# Designing an antibody Fv against a DjlA-domain protein

Target, the co-chaperone DjlA N-terminal domain-containing protein from Myxococcota: MNFDARLLTTFQAIHAKPSPAEASAIIDVARLAAAADKRSDIAETMVLIGISHMICEMAGIQDLDLSHKIDANRLLSIGEHLVPNGARELAFACAYLVVFQDLDLTPEEKQLIDALPGALVLDPDRAKQLGTEMEALVRSSRG

Starting antibody, with heavy and light chains each numbered sequentially: VH: EVKLHQSGAELVNPGASVKISCKAPGYTFTGHDIEWVKQRPGHGLEWIGEIDLGYGDTNYNEKFKDKATFTADTSSNTAYMQLSSLTSDDSAVYYCAKGFAVYWGQGTTVTVSS VL: DIELTQSPSSMYASLGERVTITCKASQDVVSYRNWFQQKPGKSPKTLIYHTNYLMDGVPSRFSGSGSGQDYSLIISSLEFEDMGIYYCLQMTFSTVTFGGGTKLELK

Folding the sequences together gives this model.
């Protein structure tokens, strides 16, 4: 299985070696973002699985439970537990990619994406830059 | 349901080449690599390799490196596999697959006459 | 090279029986694991993706489980339409590997 080398390089530039705990938290942020519009389908799930696989490889772990339940309180607390700034940025980047994968954001997804930088304690200008970079990756991957 | 469309069956002479197409409509951000697979009766399934439809990057199983060549036409979402220097061992059904091997083409039968 | 050892290679089962097919990977690496069914003269049909996610339209009697090197496909109550050959596959960053298949026949 080949991953897009540009995606891997971009993720490594943000946070090259997430810990196993960081990998779990990063993916949980992306999972919660994916659930925002209640319209998960196999295409969105495939994107989440592909991103999860990449994060696990970067973290050096074999598997990650994608079936455990998360609630909104878990999302609000994750920023306090993602200690390195790079881990928080990678969590935002992953969430952005999952919800923007079809080149559109629903109102619910946009509301979540607008609130995430504050919840993750991210610099607003940096979060905007990351969003722009993620959009460019999605657009450049279209045939 | 997503369907991959492969080119039709081929009857070819030993030593010739054949080119198989796989049209893979639709867009995905991940899982857009095309996997090529060989199936012969009694030999199971063998992975030949893969091509990224976006960037054209290829990855070959070492066993097939001198047999198969992958190309792609991104404007038509079509992947191609060329098999060269055909022998009877190349007679098989060839599949393409996409989406982390979730979606499969209908198969292309190649028969090398002897 | 990663190998997948699939067992059994063939089996006979009765309608309503619980069927378990297993795969063991030779290495414990980050990977994706699918199960697919193939009927005579037909192309593969994916049943389970990423170990335990059920494809749309696949009956709920099918399930997958496992972690690490060991994983299984389970049919909770066999029906006539379930006859065919079942394969596991594993994808890593660099390879795709197939199990040897399990031919499931009605007893």

Every structure and binding outcome here comes from computation, not experiment.

## The CDR loops

Q: Could mutating light tyrosine 32 to phenylalanine boost binding?

A: No, predicted binding stays about level, and the baseline stands. Removing the hydroxyl costs hydrogen bonds to the backbone of target Ile49 and Gly50. The ring leaves target His53 but still touches Ile49, suggesting that the bonds add little net benefit.

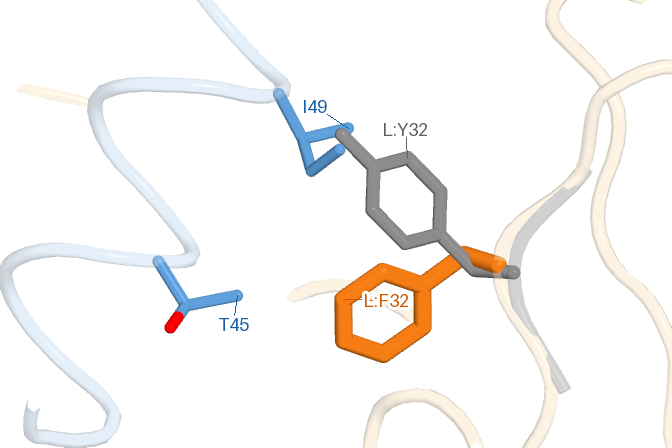
Light tyrosine 32 (gray) to phenylalanine (orange), with target Thr45 and Ile49 (blue). Only one of the repeated predictions is pictured each time, with dashes for its possible hydrogen bonds; the description keeps to bonds found in a majority of the models.

Q: Would heavy phenylalanine 100 to tyrosine make a stronger or weaker binder?

A: Stronger, by prediction, and it becomes the baseline. The ring keeps target Met1 and Met46, adds Ile49 and gains a hydrogen bond to the Gly50 backbone. The hydroxyl plausibly supplies a polar anchor without sacrificing packing.

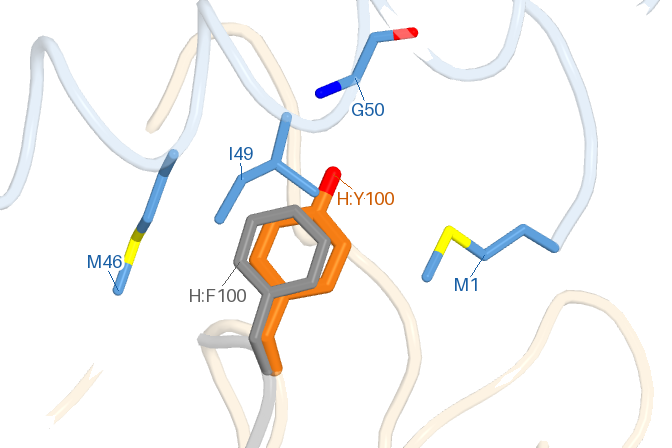
Heavy phenylalanine 100 to tyrosine, with target Met1, Met46, Ile49 and Gly50.

Q: Is combining heavy tyrosine 55 to phenylalanine, light tyrosine 32 to phenylalanine and light threonine 51 to isoleucine likely to hurt?

A: No, it is predicted to help, and all three carry forward. Heavy Phe55 keeps target Asp4 and adds Arg6, while light Phe32 keeps target Ile49 and adds His53. Light Ile51 makes no lasting contact. Broader ring packing may help, but no single mutation can take the credit.

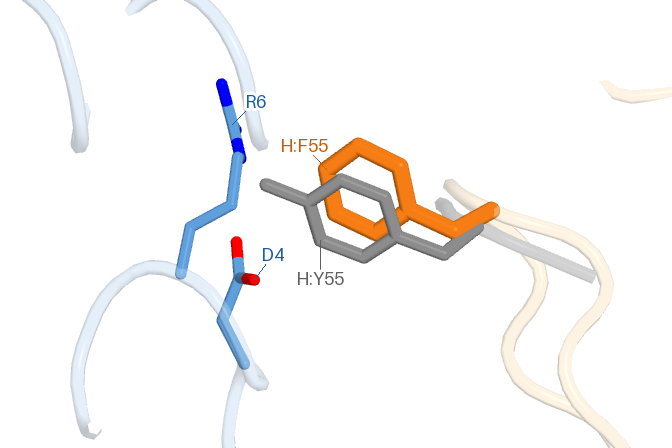
Heavy tyrosine 55 to phenylalanine, with target Asp4 and Arg6.

Q: How would you rate heavy threonine 30 to isoleucine, histidine 32 to asparagine and glycine 54 to alanine together: helps, hurts or neutral?

A: Helps, in the model, giving a new baseline. Heavy Ile30 grazes hydrophobic target Leu7, Val47 and Ile51, whereas threonine grazed Asn2, Met46 and Val47. Heavy Asn32 and Ala54 just reach target Ser141. With hydrogen bonds to target Met1 and Gln62 lost, these faint contacts do not clearly explain the gain.

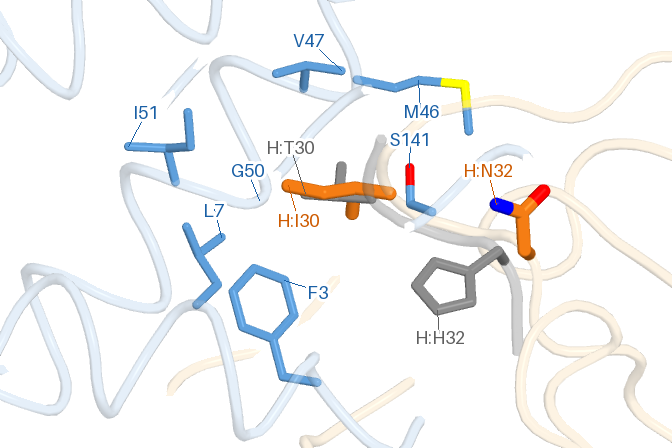
Heavy threonine 30 to isoleucine and histidine 32 to asparagine, with target Leu7, Val47, Ile51 and Ser141.

## The light chain and heavy CDR3

Q: Is binding preserved with light serine 31 to asparagine?

A: Yes, predicted binding is essentially preserved, and the baseline keeps serine. A backbone hydrogen bond to target His53 fades to a slight touch, perhaps offset by new bonds from heavy Asp57 to the backbone of target Met1 and Asn2.

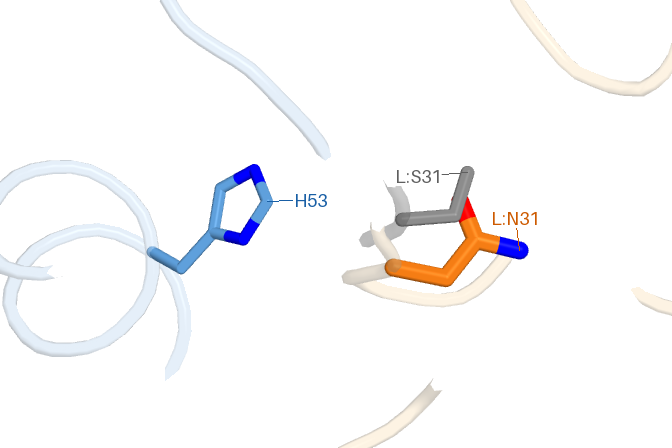
Light serine 31 to asparagine, with target His53.

Q: Does the antibody bind better with heavy valine 102 to serine, light tyrosine 49 to isoleucine and light serine 94 to valine?

A: No, it is predicted to bind far worse, and the design is dropped. Light Tyr49, a framework residue, covers target Ile42, Thr45 and Ile49; isoleucine reaches only Met46 and Ile49. Heavy Ser102 meets target Met46, and light Val94 has no stable contact. Lost aromatic coverage is one possible cause.

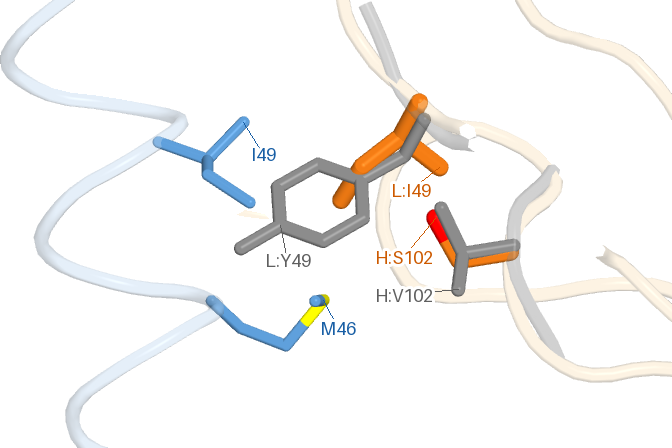
Light tyrosine 49 to isoleucine and heavy valine 102 to serine, with target Met46 and Ile49.

Q: Could light valine 30 to phenylalanine, tyrosine 53 to asparagine and serine 94 to glycine boost binding?

A: No, predicted binding falls, so none is kept. Light Phe30 gains target Ile49, Ser52 and Leu66 but leaves Gln62. Light Asn53 lacks tyrosine's packing against target Thr45 and Ile49, and light Gly94 loses a faint touch on target Met1. The losses may outweigh the added surface.

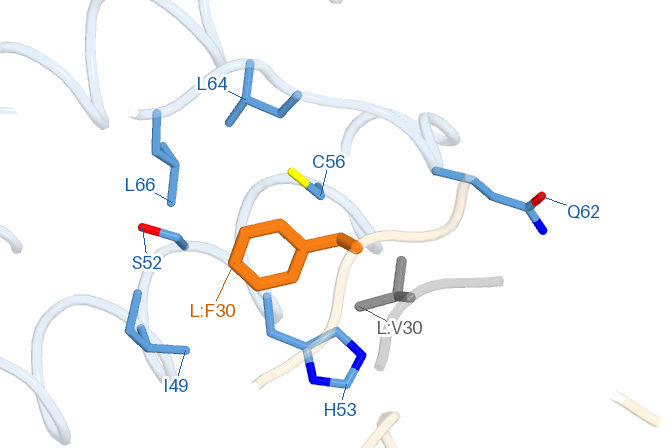
Light valine 30 to phenylalanine, with target Ile49, Ser52, His53, Gln62 and Leu66.

Q: If light phenylalanine 32 were mutated to methionine, would the binder be stronger or weaker?

A: Stronger, as modelled, and methionine joins the baseline. It keeps target Ile49 and His53 while giving up Gly50. A flexible hydrophobic chain may fit this helix better than a rigid ring, though the contacts alone do not show why.

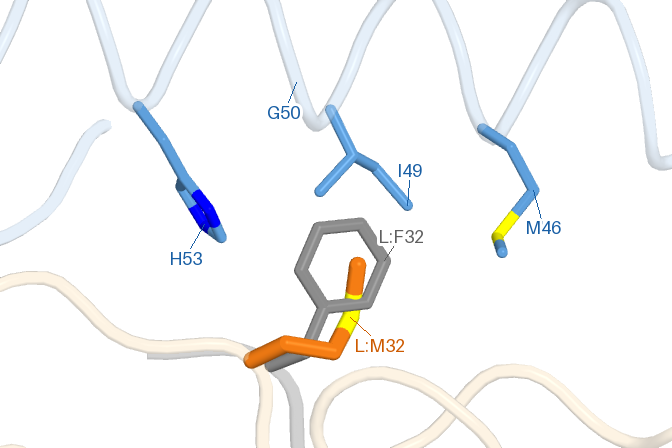
Light phenylalanine 32 to methionine, with target Ile49, Gly50 and His53.

Q: Is heavy valine 102 to tyrosine likely to hurt the interaction?

A: Yes, the predicted loss is large, and valine stays. Tyrosine trades target Met46 for Ile42, while light Asp28 and Val30 lose their packing against target Gln62. The bulky ring may disturb how the two chains sit on the target.

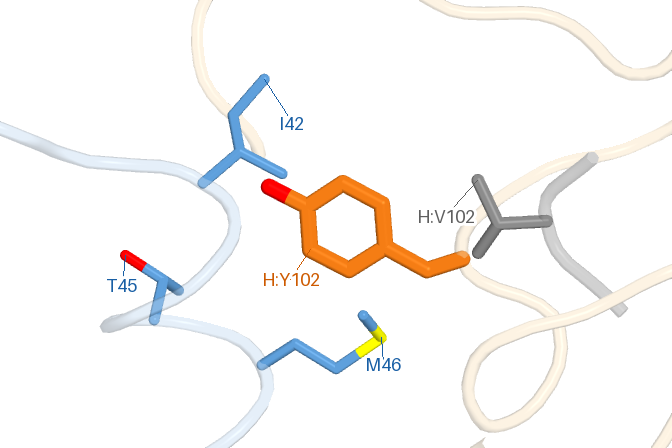
Heavy valine 102 to tyrosine, with target Ile42, Thr45 and Met46.

## Loops and framework across both chains

Q: Do heavy isoleucine 30 to leucine, heavy alanine 54 to valine and light tyrosine 53 to glycine together help, hurt or make no difference?

A: They hurt predicted binding badly and are discarded. Heavy Leu30 adds target Leu7 and Met54, but heavy Val54 only skims target Ser141, where alanine packed. Light Gly53 loses target Thr45 and Ile49, and the antibody shifts. The missing ring is a suspect, though its effect is not isolated.

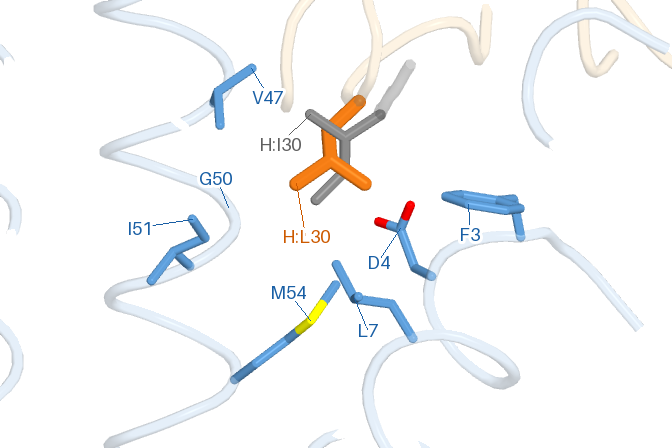
Heavy isoleucine 30 to leucine, with target Phe3, Leu7, Val47, Gly50 and Met54.

Q: Is binding preserved with heavy isoleucine 30 to asparagine, heavy glycine 99 to isoleucine and light aspartate 28 to threonine?

A: No, computed binding drops sharply, and the baseline holds. Heavy Asn30 keeps target Phe3 but loses Val47 and Gly50, a nonpolar patch that probably suits an amide poorly. Heavy Ile99 finds no steady partner, and light Thr28 adds target Asp63. The pose also moves, further obscuring the cause.

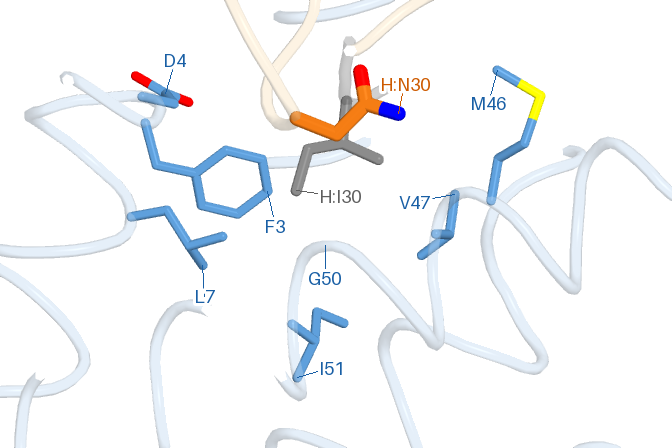
Heavy isoleucine 30 to asparagine, with target Phe3, Val47 and Gly50.

Q: Is binding better with heavy phenylalanine 55 to tyrosine, heavy tyrosine 100 to phenylalanine and light methionine 32 to tyrosine?

A: No, the prediction is far worse, and these reversions are dropped. Heavy Tyr55 hydrogen-bonds to the backbone of target Ser140 but leaves Phe3 and Ser141. Light Tyr32 bonds to the backbone of target Met46 and Gly50, and heavy Phe100 retains target Met46. Extra hydrogen bonds may not repay lost packing and the cost of stripping water from hydroxyls.

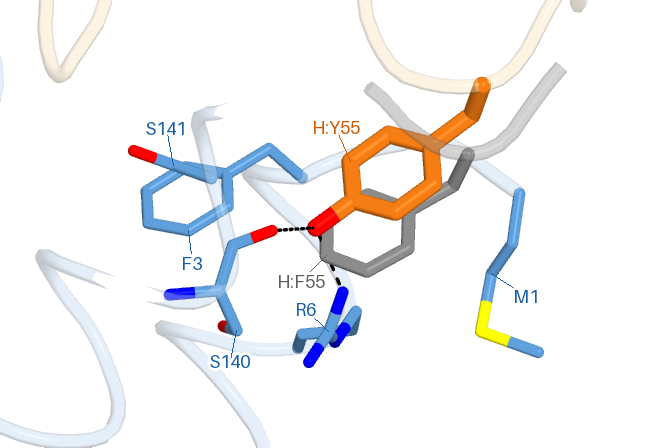
Heavy phenylalanine 55 to tyrosine, with target Met1, Phe3, Arg6, Ser140 and Ser141.

Q: Could light tyrosine 53 to arginine boost binding?

A: No, it greatly reduces predicted binding, so tyrosine remains. The ring rests against target Thr45 and Ile49, whereas arginine only brushes Ser40, Asp41 and Thr45, and the antibody repositions. A charged, flexible chain seems a poor substitute on this largely nonpolar surface.

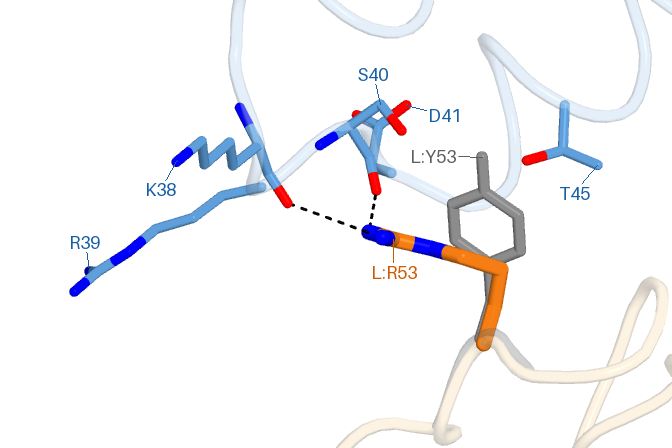
Light tyrosine 53 to arginine, with target Ser40, Asp41 and Thr45.

Q: Would heavy phenylalanine 55 to tyrosine alone give a stronger or weaker binder?

A: Weaker, by prediction, and phenylalanine stays. Close packing against target Phe3, Arg6 and Ser141 gives way to glancing contacts with Asp4, Arg6 and Ser140. The hydroxyl may keep the ring from seating fully.

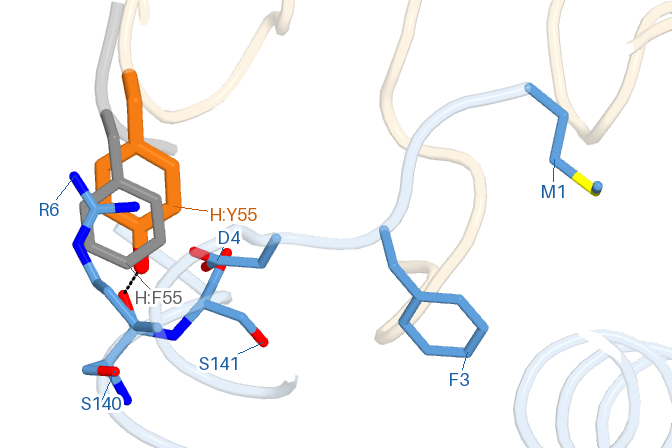
Heavy phenylalanine 55 to tyrosine, with target Phe3, Asp4, Arg6, Ser140 and Ser141.

Q: Is light tyrosine 49 to phenylalanine likely to hurt?

A: Yes, predicted binding suffers greatly, and the mutation is not kept. The ring retains target Thr45, Met46 and Ile49 but loses Ile42. Tyrosine's extra reach may matter, although it shows no hydrogen bond to the target and the contacts hardly explain so large a drop.

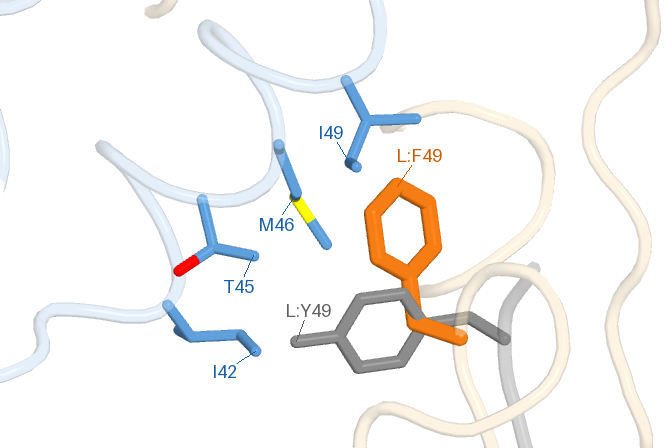
Light tyrosine 49 to phenylalanine, with target Ile42, Thr45, Met46 and Ile49.

## The whole interface

The best design carries heavy Ile30, Asn32, Ala54, Phe55 and Tyr100 with light Met32 and Ile51. Its interface is confidently modelled, and it is predicted to bind far better than the starting antibody.

Its sequence: VH: EVKLHQSGAELVNPGASVKISCKAPGYTFIGNDIEWVKQRPGHGLEWIGEIDLAFGDTNYNEKFKDKATFTADTSSNTAYMQLSSLTSDDSAVYYCAKGYAVYWGQGTTVTVSS VL: DIELTQSPSSMYASLGERVTITCKASQDVVSMRNWFQQKPGKSPKTLIYHINYLMDGVPSRFSGSGSGQDYSLIISSLEFEDMGIYYCLQMTFSTVTFGGGTKLELK

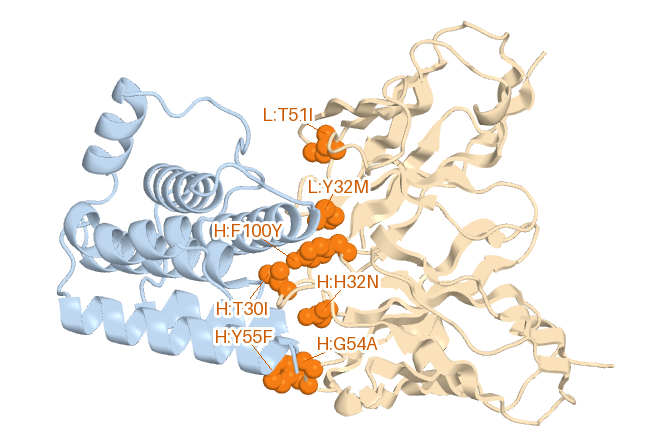
The final complex, with the target pale blue, the antibody pale orange and mutated side chains as orange spheres.

The predictions favor fitted, mostly hydrophobic packing. On the heavy chain, the unmutated Phe29 lies among target Phe3, Val47, Leu97, Leu137 and Val138. Beside it, heavy 30 appears to suit isoleucine, although it was never changed alone. Heavy 55 prefers phenylalanine against target Phe3 and Arg6, while tyrosine at heavy 100 and compact valine at heavy 102 cover target Met46.

On the light chain, the predictions favor tyrosines at 49 and 53 along the target helix from Ile42 to Ile49, and flexible methionine at light 32 against target Ile49 and His53.

They argue against a bulky ring at heavy 102, replacing either of those light tyrosines, and probably an amide at heavy 30. Hydroxyls need judging site by site: they are favored at heavy 100 and light 49, but disfavored at heavy 55.